Student: The target is the twitching motility protein PilT, possibly just one domain of it: MVIVALDTNALMVPVELEIRIFEELELLLPSPEFVIPEPVLQELSSLKHGKGVASRAARVGLDLAKMRCKIIKTENAAADESFLELSYTSQIDYVVTNDLSLRDRLLGTGIPVVGVRGQNTLHIMEP

The starting nanobody is: QVQLVESGGGLVQAGGSLRLSCAASGFTSSIIVYGWYRQAPGKEREFVAAIVSSDGSTYYADSVKGRFTISRDNAKNTVYLQMNSLKPEDTAVYYCAVRLRNGRRKPRGFDYWGQGTQVTVSS

Predicted starting complex, target first:
Amino acid sequence: MVIVALDTNALMVPVELEIRIFEELELLLPSPEFVIPEPVLQELSSLKHGKGVASRAARVGLDLAKMRCKIIKTENAAADESFLELSYTSQIDYVVTNDLSLRDRLLGTGIPVVGVRGQNTLHIMEP
Amino acid sequence: QVQLVESGGGLVQAGGSLRLSCAASGFTSSIIVYGWYRQAPGKEREFVAAIVSSDGSTYYADSVKGRFTISRDNAKNTVYLQMNSLKPEDTAVYYCAVRLRNGRRKPRGFDYWGQGTQVTVSS
């Protein structure tokens, strides 16, 4: 069993890229349990009030977070910093993100990162 | 041989203070995180505090925040836990742990653990 944290954009992937992100992660990783830091929940909540596809993706992502993920409190209120905190305190095994800056920082903390390629493909980047 | 040696545990009255030390030796890879965990009888091991080698960032469990301080002596590869305002519920075996840059990381775990030091807080 592994603990997998998702960033805000990864939770919006089901709408934006028509990917079943949780099902794909269950195929890729051994018995994953999904988590998000509280700042990610707050980011989704603020994004849901906009217009267009991004707003709809955020509303769906928020519902998926509540249905599929455990919410973890963190000291850091910024989403990127909350993932580093969870890594350094050994609360997570993987992070799902396409943010290149966050990815590089997380690899530097010694945990692998899962990215989304086009055409519904996930890939693991090892530290 | 890699080794983590905790010291400084003991018996103390509620409201008192203790300082734990953890000396790290024999590591060939850089230590990127030092951590303190504790385990009370019949409970799971729980996170207490961590300090990041590169920038000195610290993290604390809610139950100890404001009372405990983690610090590090870069020159000695030693990490400390200053425990103030101790409560009976702080009674536990305290473990030092490290994460290595190129270690064989295990899921949700640090790479190496010490043997632990007992802290007992009487009421």

Where do they meet?

Tutor: Mainly around target residues Leu84 to Asp93 and Gly108 to Pro112, a mix of helix and loop. Numbering runs sequentially along each chain, without an antibody scheme, and every mutation is in the nanobody. The structures are computed, as is each verdict on whether binding rises, falls or holds.

Student: Arg99 in CDR3 hydrogen-bonds to target Ser87, Ser90 and the Thr109 backbone. True or false: arginine 99 to lysine changes binding very little.

Tutor: False; predicted binding improves, making this our best design so far, the incumbent. Lysine keeps the Thr109 bond, loses the serines and rests against target Gly110. The whole pose shifts, so the gain may come from that resettling.

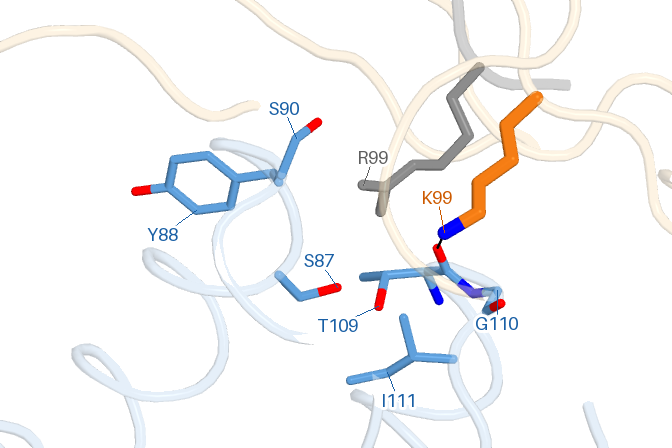
Arginine 99 to lysine near target Ser87, Thr109 and Gly110, with the old side chain gray, the new one orange and target residues blue. Here and below, any dashes link polar atoms that lie close in one sampled model; the text follows the consensus of the predictions, so the two can differ.

Student: Arg108 in CDR3 lies along target Ser90 to Asp93, with a salt bridge and a backbone hydrogen bond to Asp93. Is arginine 108 to tyrosine an upgrade?

Tutor: No, a large predicted downgrade, with no reliable pose. Tyrosine cannot form the salt bridge, which probably helps anchor the loop.

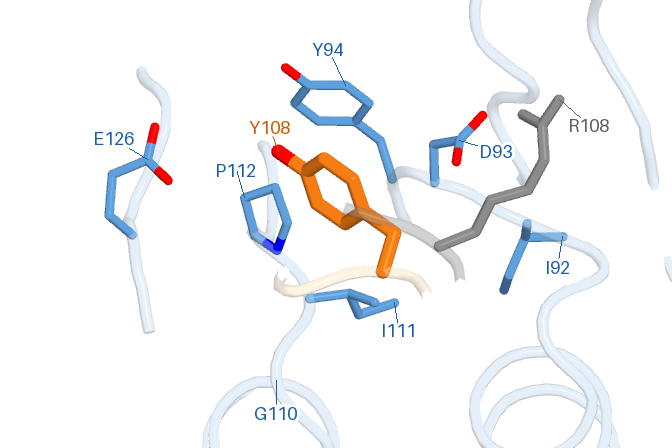
Arginine 108 to tyrosine near target Ile92, Asp93 and Tyr94.

Student: Lys106, also in CDR3, grazes target Met1 and Asp93. Does lysine 106 to leucine make a better binder?

Tutor: Yes, in the predictions it does, and it becomes the incumbent. Leucine brushes the same residues plus target Val2, contacts too light to explain the gain.

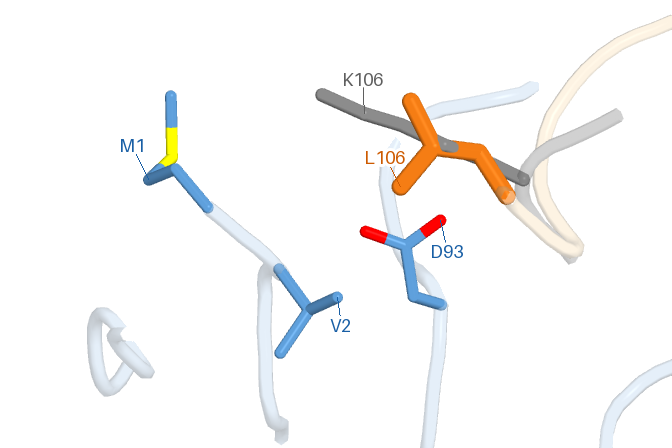
Lysine 106 to leucine near target Met1, Val2 and Asp93.

Student: Given those light contacts, would leucine 106 to isoleucine tighten or loosen the grip?

Tutor: Loosen it sharply, the predictions say, leaving no trustworthy pose. Isoleucine branches right beside the backbone, unlike leucine or lysine, and may distort the loop.

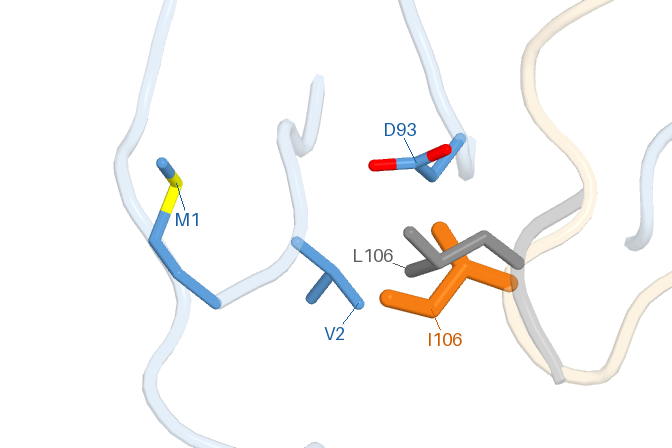
Leucine 106 to isoleucine near target Met1, Val2 and Asp93.

Student: Ile32 in CDR1 skims target Gly108, Thr109 and Gly110. Following isoleucine 32 to phenylalanine, how does the binder compare with the incumbent?

Tutor: It is predicted to bind far worse, and its placement is uncertain. The ring may be hard to accommodate in this particular design.

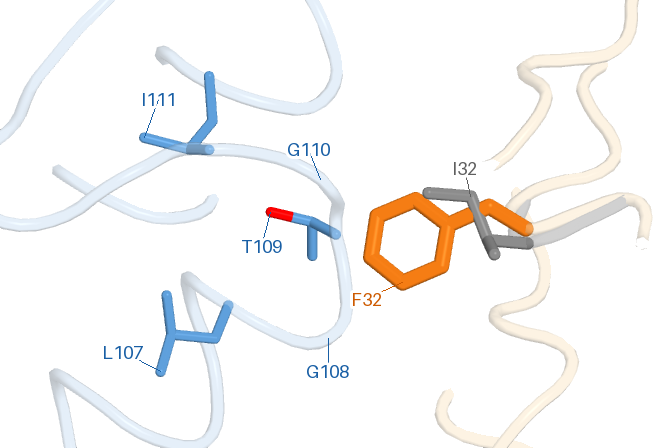
Isoleucine 32 to phenylalanine, laid onto the earlier design's pose, near target Gly108, Thr109 and Gly110.

Student: Its neighbour Val33 sits against target Thr109. Would the valine 33 to leucine variant bind weaker or stronger?

Tutor: Stronger, by prediction, so it takes over as incumbent. Leucine lightly touches target Tyr88 and Thr109, while binder Ile32 settles onto target Gly110. The longer side chain may seat CDR1 better.

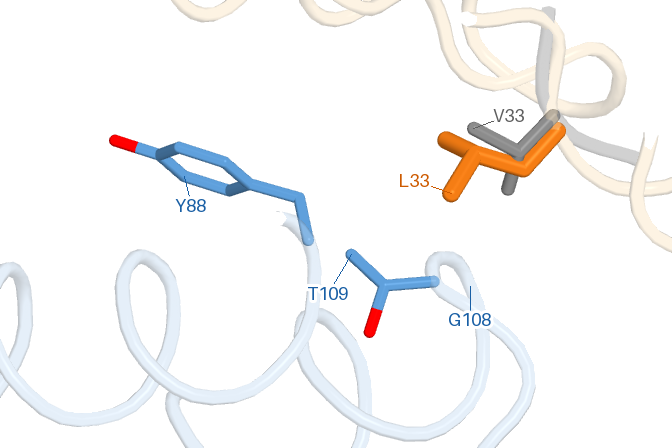
Valine 33 to leucine near target Tyr88 and Thr109.

Student: Tyr59 in CDR2 leans on target Leu84 and Tyr88. True or false: tyrosine 59 to aspartate changes binding very little.

Tutor: False; modelled binding deteriorates greatly. Aspartate keeps Tyr88 but loses Leu84, and binder Ile32 and Lys99 leave target Gly110. Losing the ring probably matters, and repulsion from nearby target Glu81 may add to it.

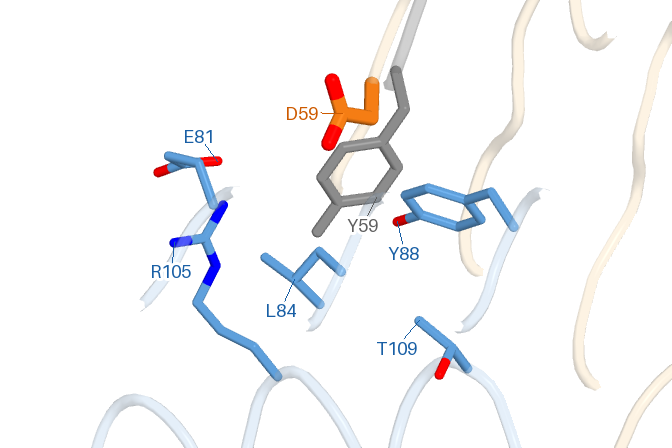
Tyrosine 59 to aspartate near target Glu81, Leu84 and Tyr88.

Student: Binder Leu33 brushes target Tyr88 and Thr109, binder Ser54 grazes target Gly108, and binder Arg101 grazes target Pro127. Are leucine 33 to isoleucine, serine 54 to leucine and arginine 101 to leucine together an upgrade?

Tutor: No, a steep computed downgrade. Ile33 presses on Thr109, Leu54 still only grazes Gly108, and Leu101 has no lasting contact. Binder Ile32 and Val52 lose their packing, and binder Tyr37 its hydrogen bond to the target Tyr88 backbone. That wider loosening may explain it, but no single mutation can be blamed.

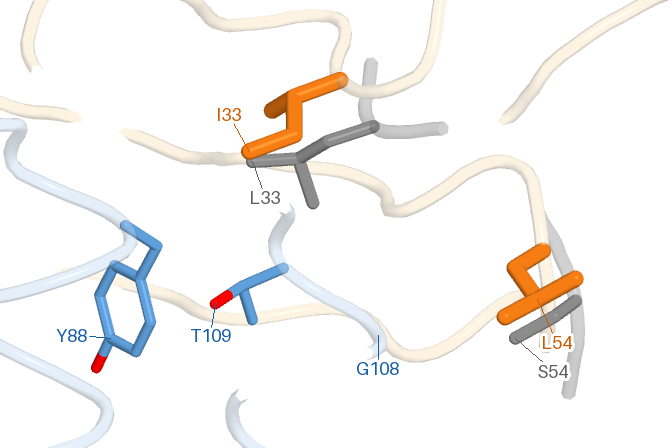
Leucine 33 to isoleucine and serine 54 to leucine near target Tyr88, Gly108 and Thr109.

Student: Phe110 in CDR3 just reaches target Tyr88 and Ser90. Does phenylalanine 110 to leucine make a better binder?

Tutor: No, it's predicted to be about the same, so the incumbent stays. Leucine brushes only Ser90, suggesting that the ring is dispensable if the replacement is hydrophobic.

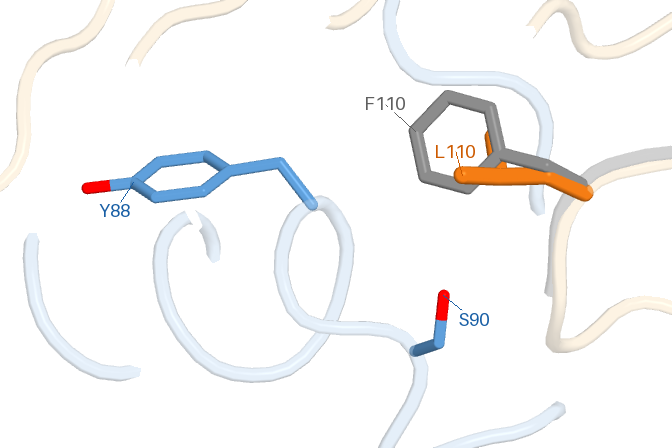
Phenylalanine 110 to leucine near target Tyr88 and Ser90.

Student: Binder Ile32 now rests on target Gly110. With Leu33 beside it, would isoleucine 32 to phenylalanine tighten or loosen the grip?

Tutor: Neither, by prediction, and isoleucine stays. The ring keeps Gly110 and reaches target Pro127. This mutation was very costly beside Val33, so the neighbour seems to determine whether it fits.

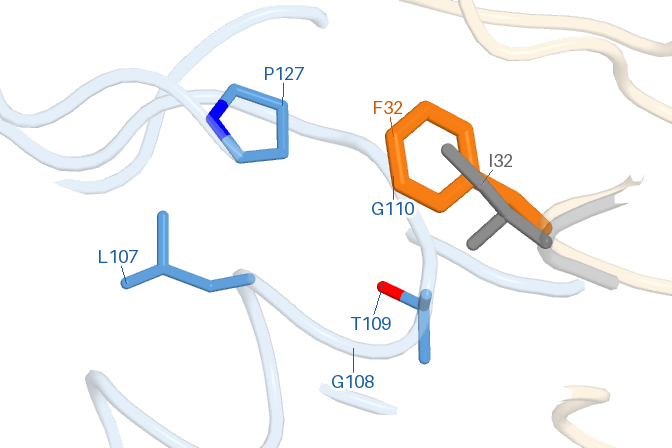
Isoleucine 32 to phenylalanine near target Gly110 and Pro127.

Student: Binder Tyr59 still covers target Leu84 and Tyr88. Following tyrosine 59 to histidine, how does the binder compare?

Tutor: Its predicted binding is much worse. Histidine meets target Glu85 and Tyr88 but misses Leu84, and the Gly110 contacts go again. A smaller, more polar ring seems a poor substitute.

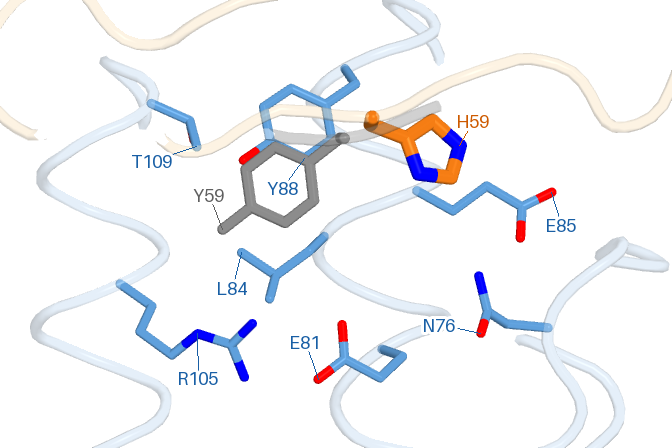
Tyrosine 59 to histidine near target Leu84, Glu85 and Tyr88.

Student: At that same Leu84 and Tyr88 patch, would the tyrosine 59 to alanine variant bind weaker or stronger?

Tutor: Far weaker, the predictions suggest. Alanine also keeps Tyr88 and loses Leu84. All three replacements share that loss, so tyrosine's reach across both residues is probably what counts.

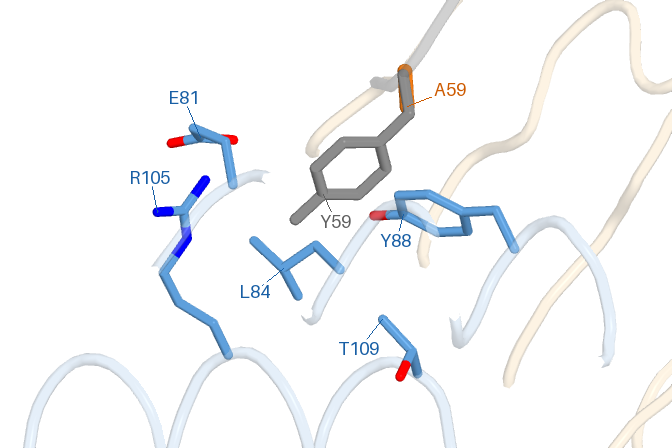
Tyrosine 59 to alanine near target Leu84 and Tyr88.

Student: Ala50 in CDR2 makes glancing contact with target Tyr88. True or false: alanine 50 to leucine changes binding very little.

Tutor: False; expected binding deteriorates badly. Leucine touches Tyr88 no more closely, and binder Ile32 leaves target Gly110. The extra bulk may crowd neighbouring side chains.

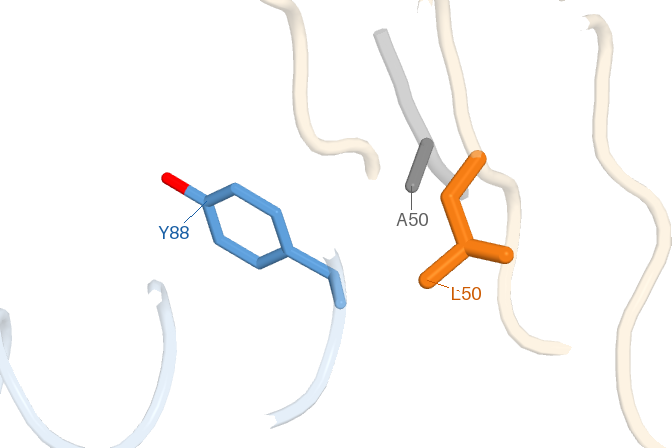
Alanine 50 to leucine near target Tyr88.

Student: Binder Phe110 still skims target Tyr88 and Ser90. Is phenylalanine 110 to asparagine an upgrade?

Tutor: No, a predicted downgrade, although binder Arg101 gains a hydrogen bond to the target Pro127 backbone. Asparagine grazes Ser90 just as leucine does, so the difference may lie in a hydrophobic side chain supporting the loop.

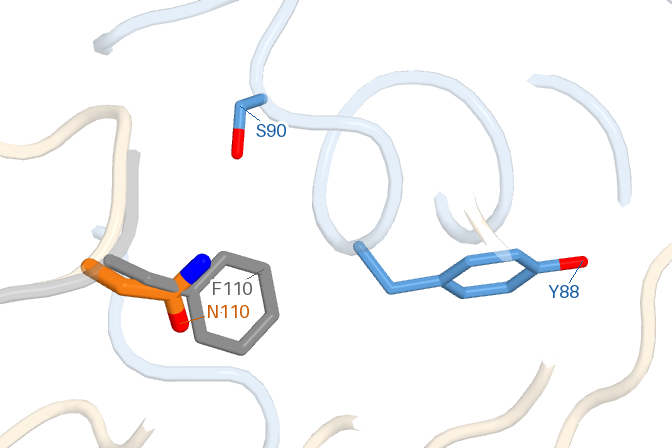
Phenylalanine 110 to asparagine near target Tyr88 and Ser90.

Student: In CDR3, Lys99 rests on target Gly110, Arg105 has no stable contact, and Gly109 brushes target Ser90. Do lysine 99 to arginine, arginine 105 to valine and glycine 109 to glutamate together make a better binder?

Tutor: Yes, by prediction, and this becomes the incumbent. Arg99 keeps Gly110 and hydrogen-bonds to target Ser87 and the Thr109 backbone, while binder Arg108 adds a backbone bond to Ser90. Val105 and Glu109 make no persistent contact. The added bonds may help, but credit belongs to the set, especially as lysine outdid arginine in the starting design.

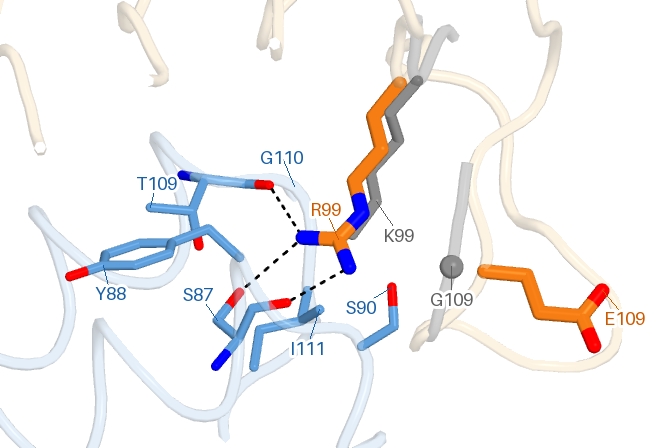
Lysine 99 to arginine and glycine 109 to glutamate near target Ser87, Ser90, Thr109 and Gly110.

Student: Val52 in CDR2 nestles against target Gly108. Would valine 52 to asparagine tighten or loosen the grip?

Tutor: Loosen it, in the predictions. Asparagine only skims target Tyr88, Gly108 and Thr109, and binder Tyr59 loses target Leu84. A polar amide probably packs less well here.

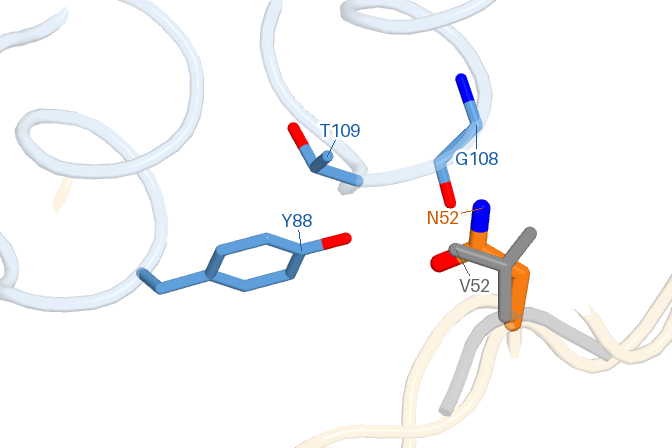
Valine 52 to asparagine near target Tyr88, Gly108 and Thr109.

Student: Which design comes out best?

Tutor: The one carrying Leu33, Val105, Leu106 and Glu109, with Arg99 restored. It has a confidently modelled interface and is predicted to bind far better than the start: QVQLVESGGGLVQAGGSLRLSCAASGFTSSIILYGWYRQAPGKEREFVAAIVSSDGSTYYADSVKGRFTISRDNAKNTVYLQMNSLKPEDTAVYYCAVRLRNGRVLPREFDYWGQGTQVTVSS

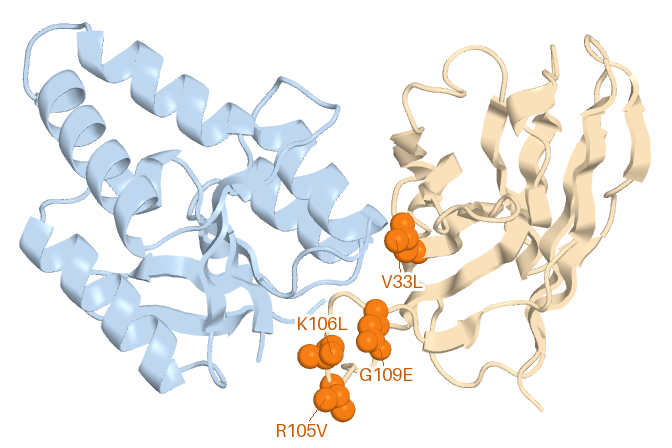
The final complex, with the target pale blue, the binder pale orange and side chains that differ from the start as orange spheres.

Student: What does this target want from a binder?

Tutor: The predictions favor Tyr59 spanning target Leu84 and Tyr88, and Arg108 pairing with target Asp93. Arg99 bonds to target Ser87 and Thr109, though lysine also serves. Hydrophobic Ile32, Leu33 and Val52 cover target Gly108 to Gly110, while framework Tyr37 and Phe47 meet target Tyr88.

Elsewhere in the binder, they favor leucine at 106, a small residue at 50 and a hydrophobic one at 110. They argue against shrinking Tyr59, giving up Arg108's charge, putting isoleucine at 106 or asparagine at 52 or 110, and placing phenylalanine at 32 beside Val33.